# Tuning a helical minibinder against a Rieske protein

The target is a Rieske protein from Alicyclobacillaceae, a member of a family that carries a 2Fe-2S iron-sulfur cluster. The binding site spans short strands and loops, and a 79-residue minibinder meets it with two helices.

Target sequence: MSTPLLAPVMVPVCPVDELPPGRRLLIEADRLQIVITNVDGRLYAFRNVCPHQGAPLMCGPITGTMVASAPHQYEYGCDNEIVRCPLHGWEFHMATGKSVAQRDTVSIKTYPVETNAEHILIQLPRQPENFAVHSAR

Starting binder: MSKEEEIEEYVENFLKGLESDRKRYKKIMKDLKKDKKKEGDGNKKINRSIREVSKFYKKLYKKSIEAFFGLIEDILESN

Predicted complex (target, then binder):
């Protein structure tokens, strides 16, 4: 088995000051659409596709969720860690891509994000031929 | 697919998502109110859970509606 030319790469997204807390950008890397967002100083990147029926996640609310703490007891938790499908209401952890609900068999694809002194960078599976960053909403 | 067909599909899916949220809310509140009756009205943890669930779903419905209208606006403005 050979290591493909598709080894993961770090691709610059934008200067650090162009993704302040509360902002989202849409990355187009070849055919991939990836949301990158800064939530309270935490950077997340995930595919712009809800796996259920393909709805774009770029518009999805970011909130916490109700977490069961004991039988029939619930607490608000995971504050600003959950992205929600704007059409179907499915909830996903932005850090891991895992669904919040136990019955969900799908997840969203996430991408590692790093910051150096000047830029925010995203790890992609290979160097894209076409790369663009869009501000939406 | 036409803009009209895409919007119709989005409306149908949005309404299904709202109903799923409503069913989850109703189930949680039913269970909490049953526990409140059994444990007594003064149980602070159960009362807090009732308030937090209500607060969360109210906020969630508002955000979900705003996001849905944003998607519809995007379709209508696309050309």
């Amino acid at each position: 088995m050979s290591t493909p030319l598709l080894a993961p790469v770090m691709v610059p997204v934008c200067p650090v000051d162009e993704l302040p807390p509360g902002r989202r950008l849409l990355i187009e890397a070849d055919r991939l659409q990836i949301v990158i967002t800064n939530v309270d100083g935490r950077l997340y990147a995930f595919r712009n596709v809800c796996p259920h029926q393909g709805a774009p996640l770029m518009c999805g609310p970011i909130t916490g969720t109700m977490v069961a703490s004991a039988p029939h007891q619930y607490e608000y938790g995971c504050d600003n860690e959950i992205v929600r499908c704007p059409l179907h209401g499915w909830e996903f952890h932005m850090a891991t891509g895992k669904s919040v609900a136990q019955r969900d068999t799908v997840s969203i694809k996430t991408y590692p994000v790093e910051t150096n002194a000047e830029h925010i960078l995203i790890q992609l599976p290979r160097q894209p031929e076409n790369f663009a960053v869009h501000s939406a909403r | 697919m036409s803009k009209e067909e895409e919007i119709e599909e989005y409306v149908e899916n949005f309404l299904k998502g709202l109903e799923s949220d409503r069913k989850r809310y109703k189930k949680i509140m039913k269970d909490l109110k049953k526990d409140k009756k059994k444990e007594g009205d003064g149980n602070k943890k159960i009362n807090r859970s009732i308030r937090e669930v209500s607060k969360f779903y109210k906020k969630l419905y508002k955000k979900s509606i705003e996001a849905f209208f944003g998607l519809i606006e995007d379709i209508l403005e696309s050309n």

The site includes the target's His72, Gln73 and Tyr74 on one side, Arg84 on a strand, and the loop residues Pro86, Leu87 and His88. Every structure and every effect on binding here is computed, not measured. Each variant is built on and compared with the best design so far, its parent.

## 1. L60D

Is L60D bad news for predicted binding? Yes, it is. The binder's Leu60, on helix 2, packs against the target's Arg84. Aspartate might seem a natural partner for arginine, but the variant has no reliable pose. The position probably needs nonpolar surface against the arginine's long side chain.

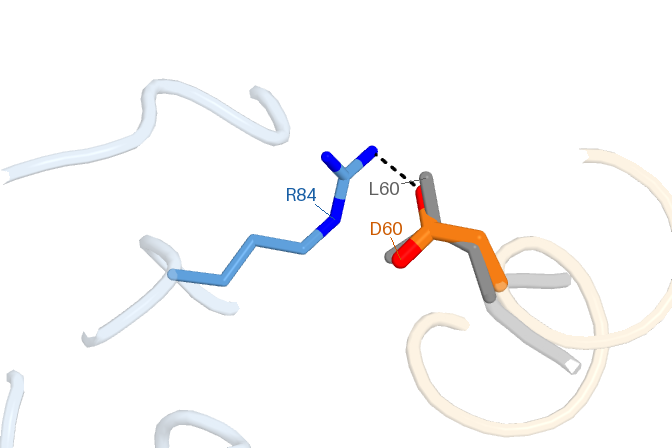
L60D beside the target's Arg84, with the old side chain gray, the new one orange and target residues blue. These views use one predicted model apiece and draw its polar contacts as dashes; the text follows the consensus of the predictions, so the two can differ.

## 2. F14Q, L71E and E73K

Do F14Q, L71E and E73K together come out better, worse or tied? Worse, by prediction, with no dependable placement on the target. In the parent, Phe14 grazes the target's Pro86 and Leu87, Leu71 packs against both and against Pro56, and Glu73 makes no lasting contact. A charge on that nonpolar patch is a plausible culprit, though the three mutations cannot be separated.

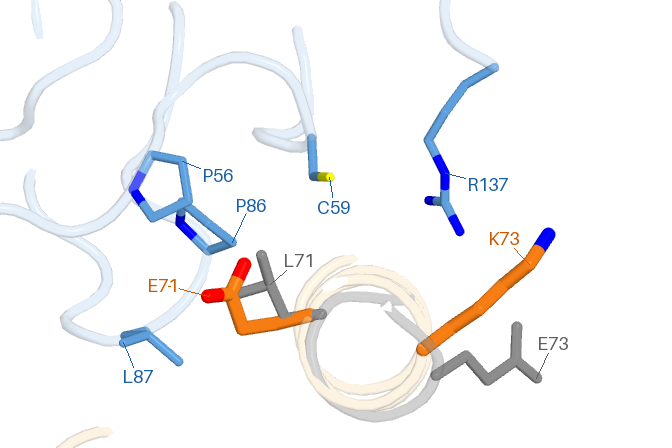
L71E and E73K laid onto the parent's pose, near the target's Pro56, Cys59, Pro86, Leu87 and Arg137.

## 3. S49G

What does S49G do to binding? It is predicted to weaken it. The binder's Ser49, on helix 2, rests against the target's Tyr74 and hydrogen-bonds to its backbone. Glycine has no side chain for either job and tends to loosen helices, which may be why no clear pose emerges.

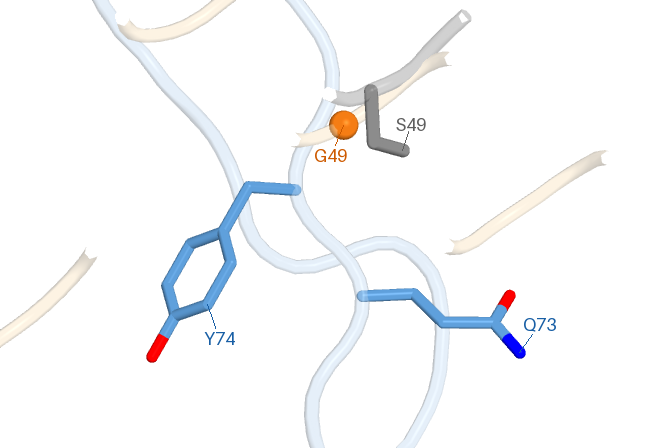
S49G beside the target's Gln73 and Tyr74.

## 4. K45I

Does K45I hurt predicted binding? It does, and the model cannot place the variant with confidence. Lys45, one turn earlier on helix 2, lies against the target's Gln73. A long, flexible side chain with a polar tip may suit that neighbor better than a stiff, branched one.

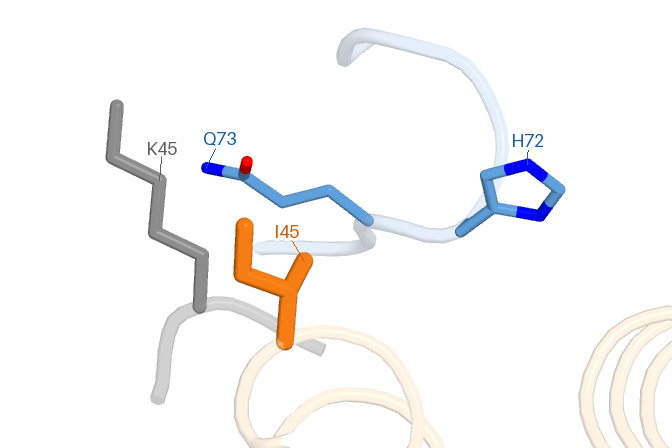
K45I near the target's His72 and Gln73.

## 5. D31L

Is D31L a gain, a loss or a tie? A predicted tie. Asp31, on helix 1, has no steady contact in this parent, and leucine only brushes the target's His72 and Tyr74. That seems too little packing to matter, and the aspartate stays.

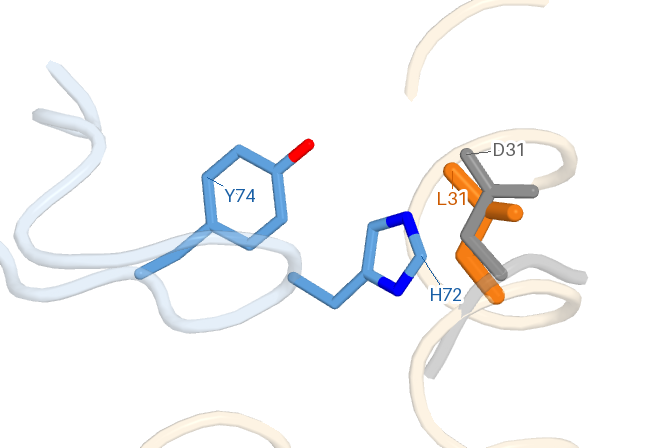
D31L near the target's His72 and Tyr74.

## 6. D21G

How does D21G affect binding? Binding is expected to weaken. The binder's Asp21, on helix 1, forms a salt bridge with the target's Arg84. Glycine removes the charge and may also destabilize the helix, and either could explain why the pose becomes uncertain.

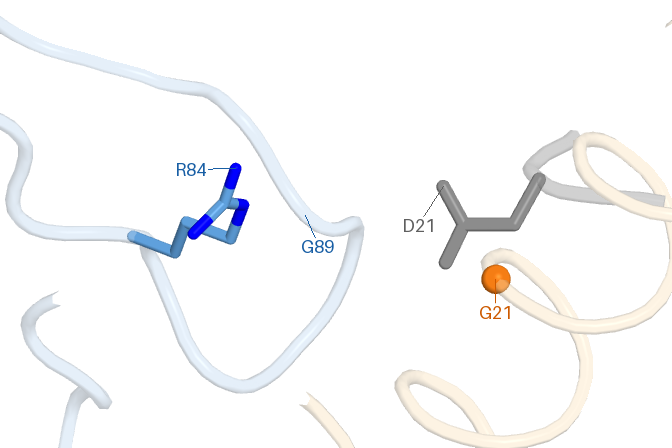
D21G near the target's Arg84 and Gly89.

## 7. S49I

Is S49I a setback? Yes, the prediction is worse, with no trustworthy pose. Isoleucine offers more nonpolar surface than serine, but its side chain cannot hydrogen-bond to the backbone of the target's Tyr74. Since glycine also loses here, the small hydroxyl-bearing side chain looks like the important feature.

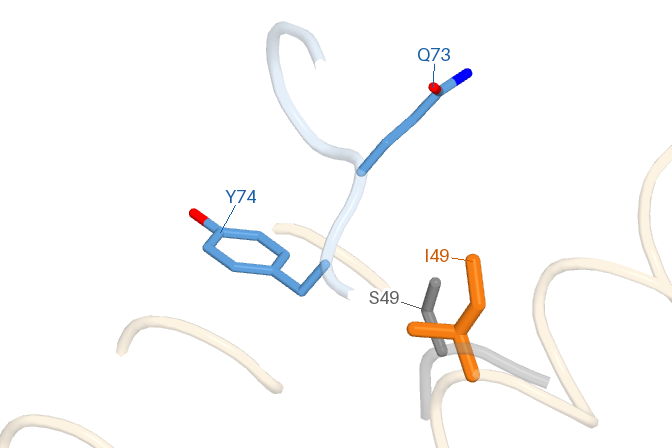
S49I beside the target's Gln73 and Tyr74.

## 8. D35N

Where does D35N land: ahead, behind or level? Ahead in the prediction, so it becomes the parent. Like the aspartate it replaces on helix 1, Asn35 packs on and hydrogen-bonds to the target's His72.

The differences appear elsewhere. The binder's Asp31 now hydrogen-bonds to His72 and Tyr74, and its Glu52 to the backbone of the target's Tyr76. Removing a negative charge one turn from Asp31 may let that residue settle into place.

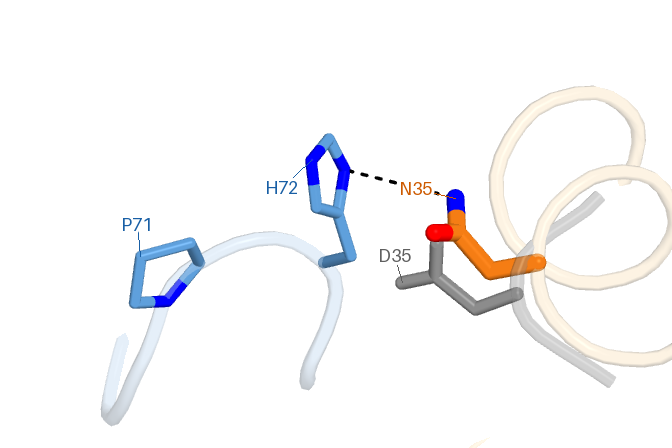
D35N beside the target's Pro71 and His72.

## 9. S64Q

What follows from S64Q? Predicted binding becomes much stronger, and the mutation is kept. Ser64, on helix 2, only skims the target's Pro61 and Arg84. The longer glutamine hydrogen-bonds to Arg84 and to the backbones of Cys85 and Pro86, and it packs on Pro86.

An amide can both donate and accept hydrogen bonds, and this one apparently reaches partners that serine cannot. A salt bridge also appears between the binder's Glu77 and the target's Arg137.

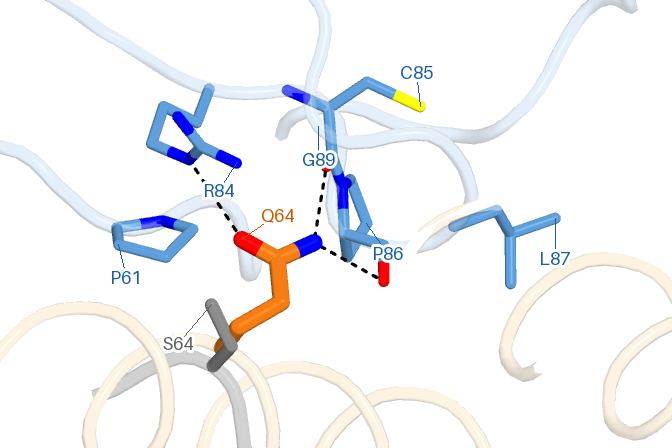
S64Q among the target's Pro61, Arg84, Cys85, Pro86, Leu87 and Gly89.

## 10. N13Q

Is N13Q bad news? No, it is good news for predicted binding, and it carries forward. In the parent, Asn13 on helix 1 packs against the target's Leu87 and His88. Glutamine keeps both contacts and adds a hydrogen bond to His88, presumably thanks to its extra carbon. The variant improves even though the binder's Glu77 loses its salt bridge.

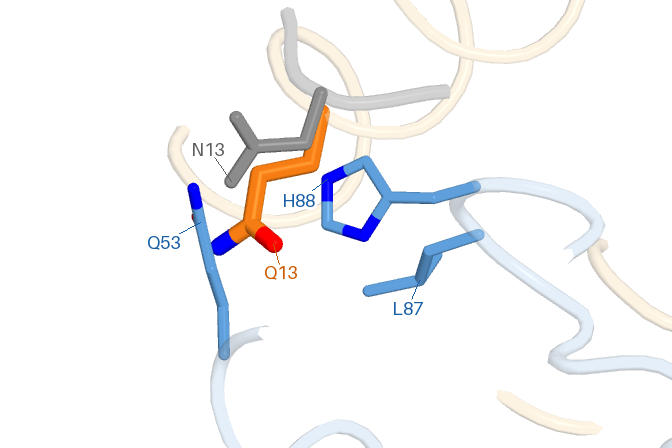
N13Q near the target's Gln53, Leu87 and His88.

## 11. R48H, L60V and G70K

Are R48H, L60V and G70K together better, worse or a tie? The prediction is better, and all three helix 2 mutations join the parent. Position 48 has no steady contact before or after, and Val60 packs on the target's Arg84 as leucine did.

Where Gly70 hardly meets the target's Cys59, lysine packs on Cys59 and Arg137 and hydrogen-bonds to the Arg137 backbone. The binder's Lys59 also gains packing and a hydrogen bond with the target's Tyr76. G70K makes the most visible difference, but no variant tests it alone.

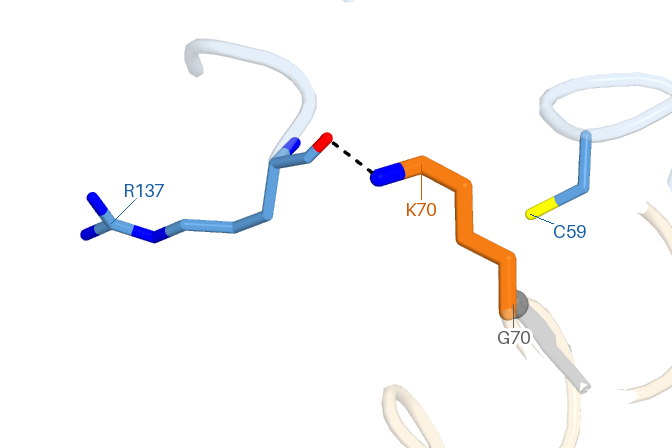
G70K beside the target's Cys59 and Arg137.

## 12. L32K

What is the consequence of L32K? Modelled binding becomes much weaker. Leu32, on helix 1, packs against the rings of the target's His72 and Tyr74, while lysine holds no steady contact. The binder's Val53 also loses Tyr74, and Lys59 loses its hydrogen bond to Tyr76. A new salt bridge from the binder's Arg24 to the target's Glu91 does not compensate, suggesting that this nonpolar packing anchors the region.

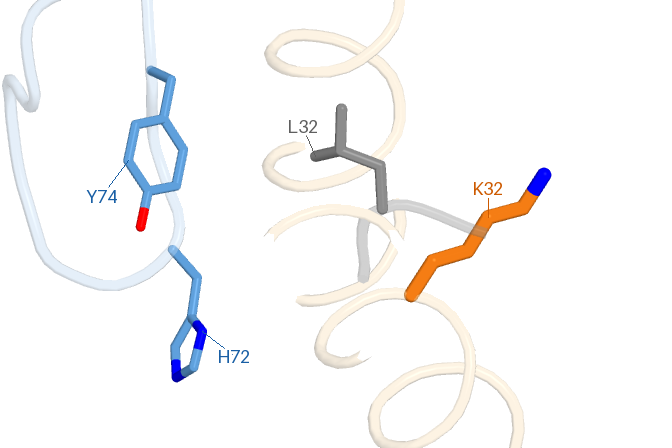
L32K near the target's His72 and Tyr74.

## 13. L32F, E52Q and K63M

Do L32F, E52Q and K63M together harm predicted binding? Yes. Phe32 still touches the target's Tyr74 but trades His72 for Gln73. Position 52 stays marginal, and Met63 packs on the target's Pro61 and Thr63 just as lysine does.

The binder's Ser49 and Val53 both stop packing on Tyr74. The larger ring at 32 may disturb that cluster, although the blame cannot be pinned on one mutation.

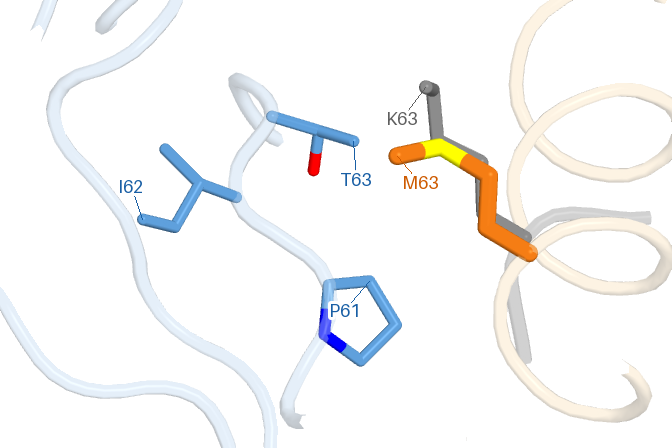
K63M beside the target's Pro61, Ile62 and Thr63.

## 14. L32W

Is L32W a win, a loss or a draw? A large predicted loss. Tryptophan keeps neither of leucine's contacts with the target's His72 and Tyr74. The binder's Lys59 also loses its hydrogen bond to Tyr76, and Lys70 its packing on Cys59. Being hydrophobic is apparently not enough at 32, where size and shape seem to count too.

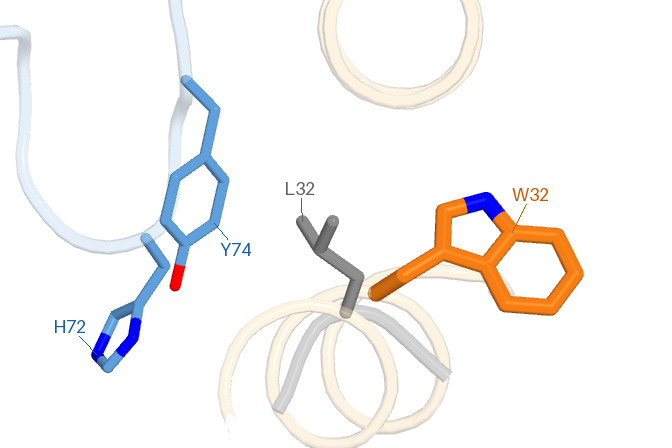
L32W near the target's His72 and Tyr74.

## 15. F56K

How does binding respond to F56K? It is predicted to stay about the same, so the parent stands. Phe56, on helix 2, covers the target's Thr65, Met66 and Tyr76, and lysine retains the last two, probably through its carbon chain.

The binder's Arg24 gains a salt bridge to Glu91 and a hydrogen bond to the Met66 backbone, while Lys45, Ser49 and Val53 lose packing on Gln73 and Tyr74. These shifts may roughly cancel.

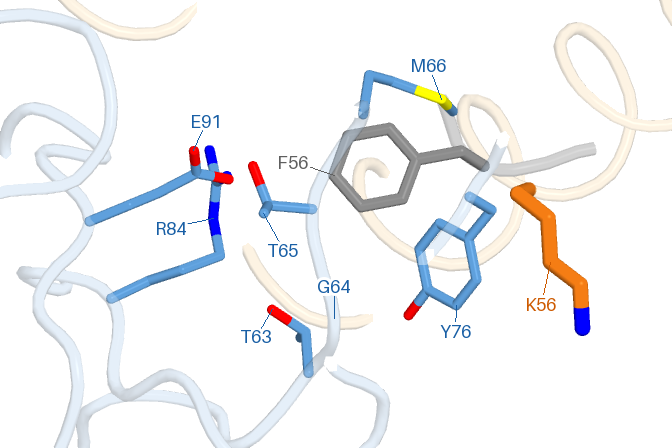
F56K among target residues including Thr65, Met66, Tyr76 and Glu91.

## 16. D31E, L32D and K70E

Is the combination of D31E, L32D and K70E bad for binding? By prediction, yes. Glu31 touches the target's His72 but loses aspartate's hydrogen bonds to His72 and Tyr74. Asp32 replaces leucine's packing with a backbone-to-backbone hydrogen bond to His72. Glu70 keeps Cys59 but lets go of Arg137, despite their opposite charges. Each mutation gives something up, so any of them could contribute.

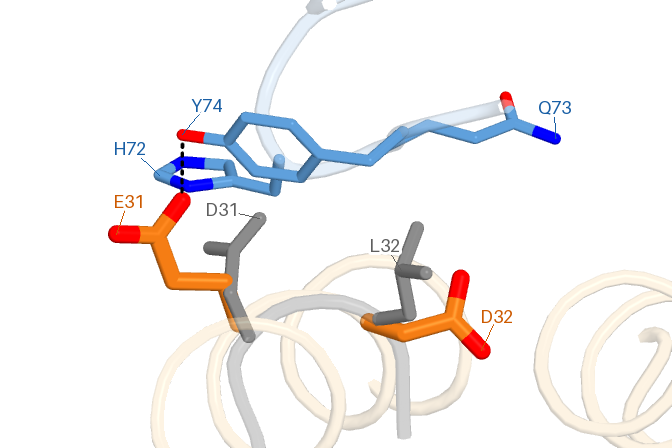
D31E and L32D near the target's His72, Gln73 and Tyr74, with the parent laid onto the variant's pose.

## 17. F56Y

Is F56Y better, worse or tied? Tied in the prediction, so phenylalanine stays. Tyrosine preserves the packing on the target's Thr65, Met66 and Tyr76, and its hydroxyl adds a hydrogen bond to Glu91. The extra bond brings no clear benefit, perhaps because it only replaces bonds to water.

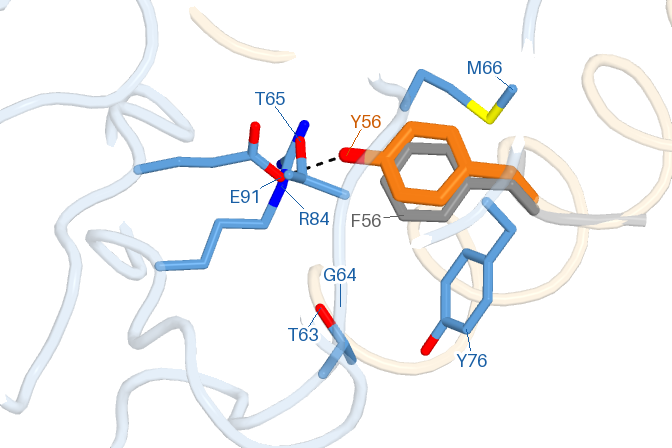
F56Y among target residues including Thr65, Met66, Tyr76 and Glu91.

## What this target wants

The best design is variant 11, which carries N13Q, D35N, R48H, L60V, S64Q and G70K. Its predicted binding is far better than that of the starting binder, and its interface is modelled with confidence.

Final binder: MSKEEEIEEYVEQFLKGLESDRKRYKKIMKDLKKNKKKEGDGNKKINHSIREVSKFYKKVYKKQIEAFFKLIEDILESN

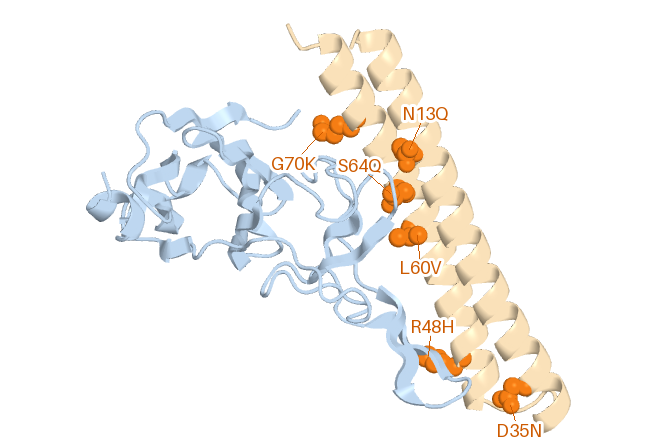
The final complex, with the target pale blue, the binder pale orange and the mutated side chains as orange spheres.

Around the target's His72, Gln73 and Tyr74, the predictions favor a close fit from the binder: leucine at 32, serine at 49, lysine at 45 and a neutral amide at 35, with Asp31 supplying hydrogen bonds.

Around the target's Arg84, they favor Asp21 for a salt bridge, an aliphatic side chain at 60 and, above all, glutamine at 64 to reach the neighboring backbone. Glutamine at 13 suits the target's His88, while the binder's Tyr10, Phe68 and Leu71 cover Leu87. Lysine at 70 looks useful, though it is supported only in combination. Position 56 is forgiving, accepting phenylalanine, tyrosine or lysine.

The predictions argue against charge or extra bulk at 32, aspartate at 60, glycine at 21 or 49, and isoleucine at 45 or 49. More tentatively, they favor keeping positions 14 and 71 nonpolar.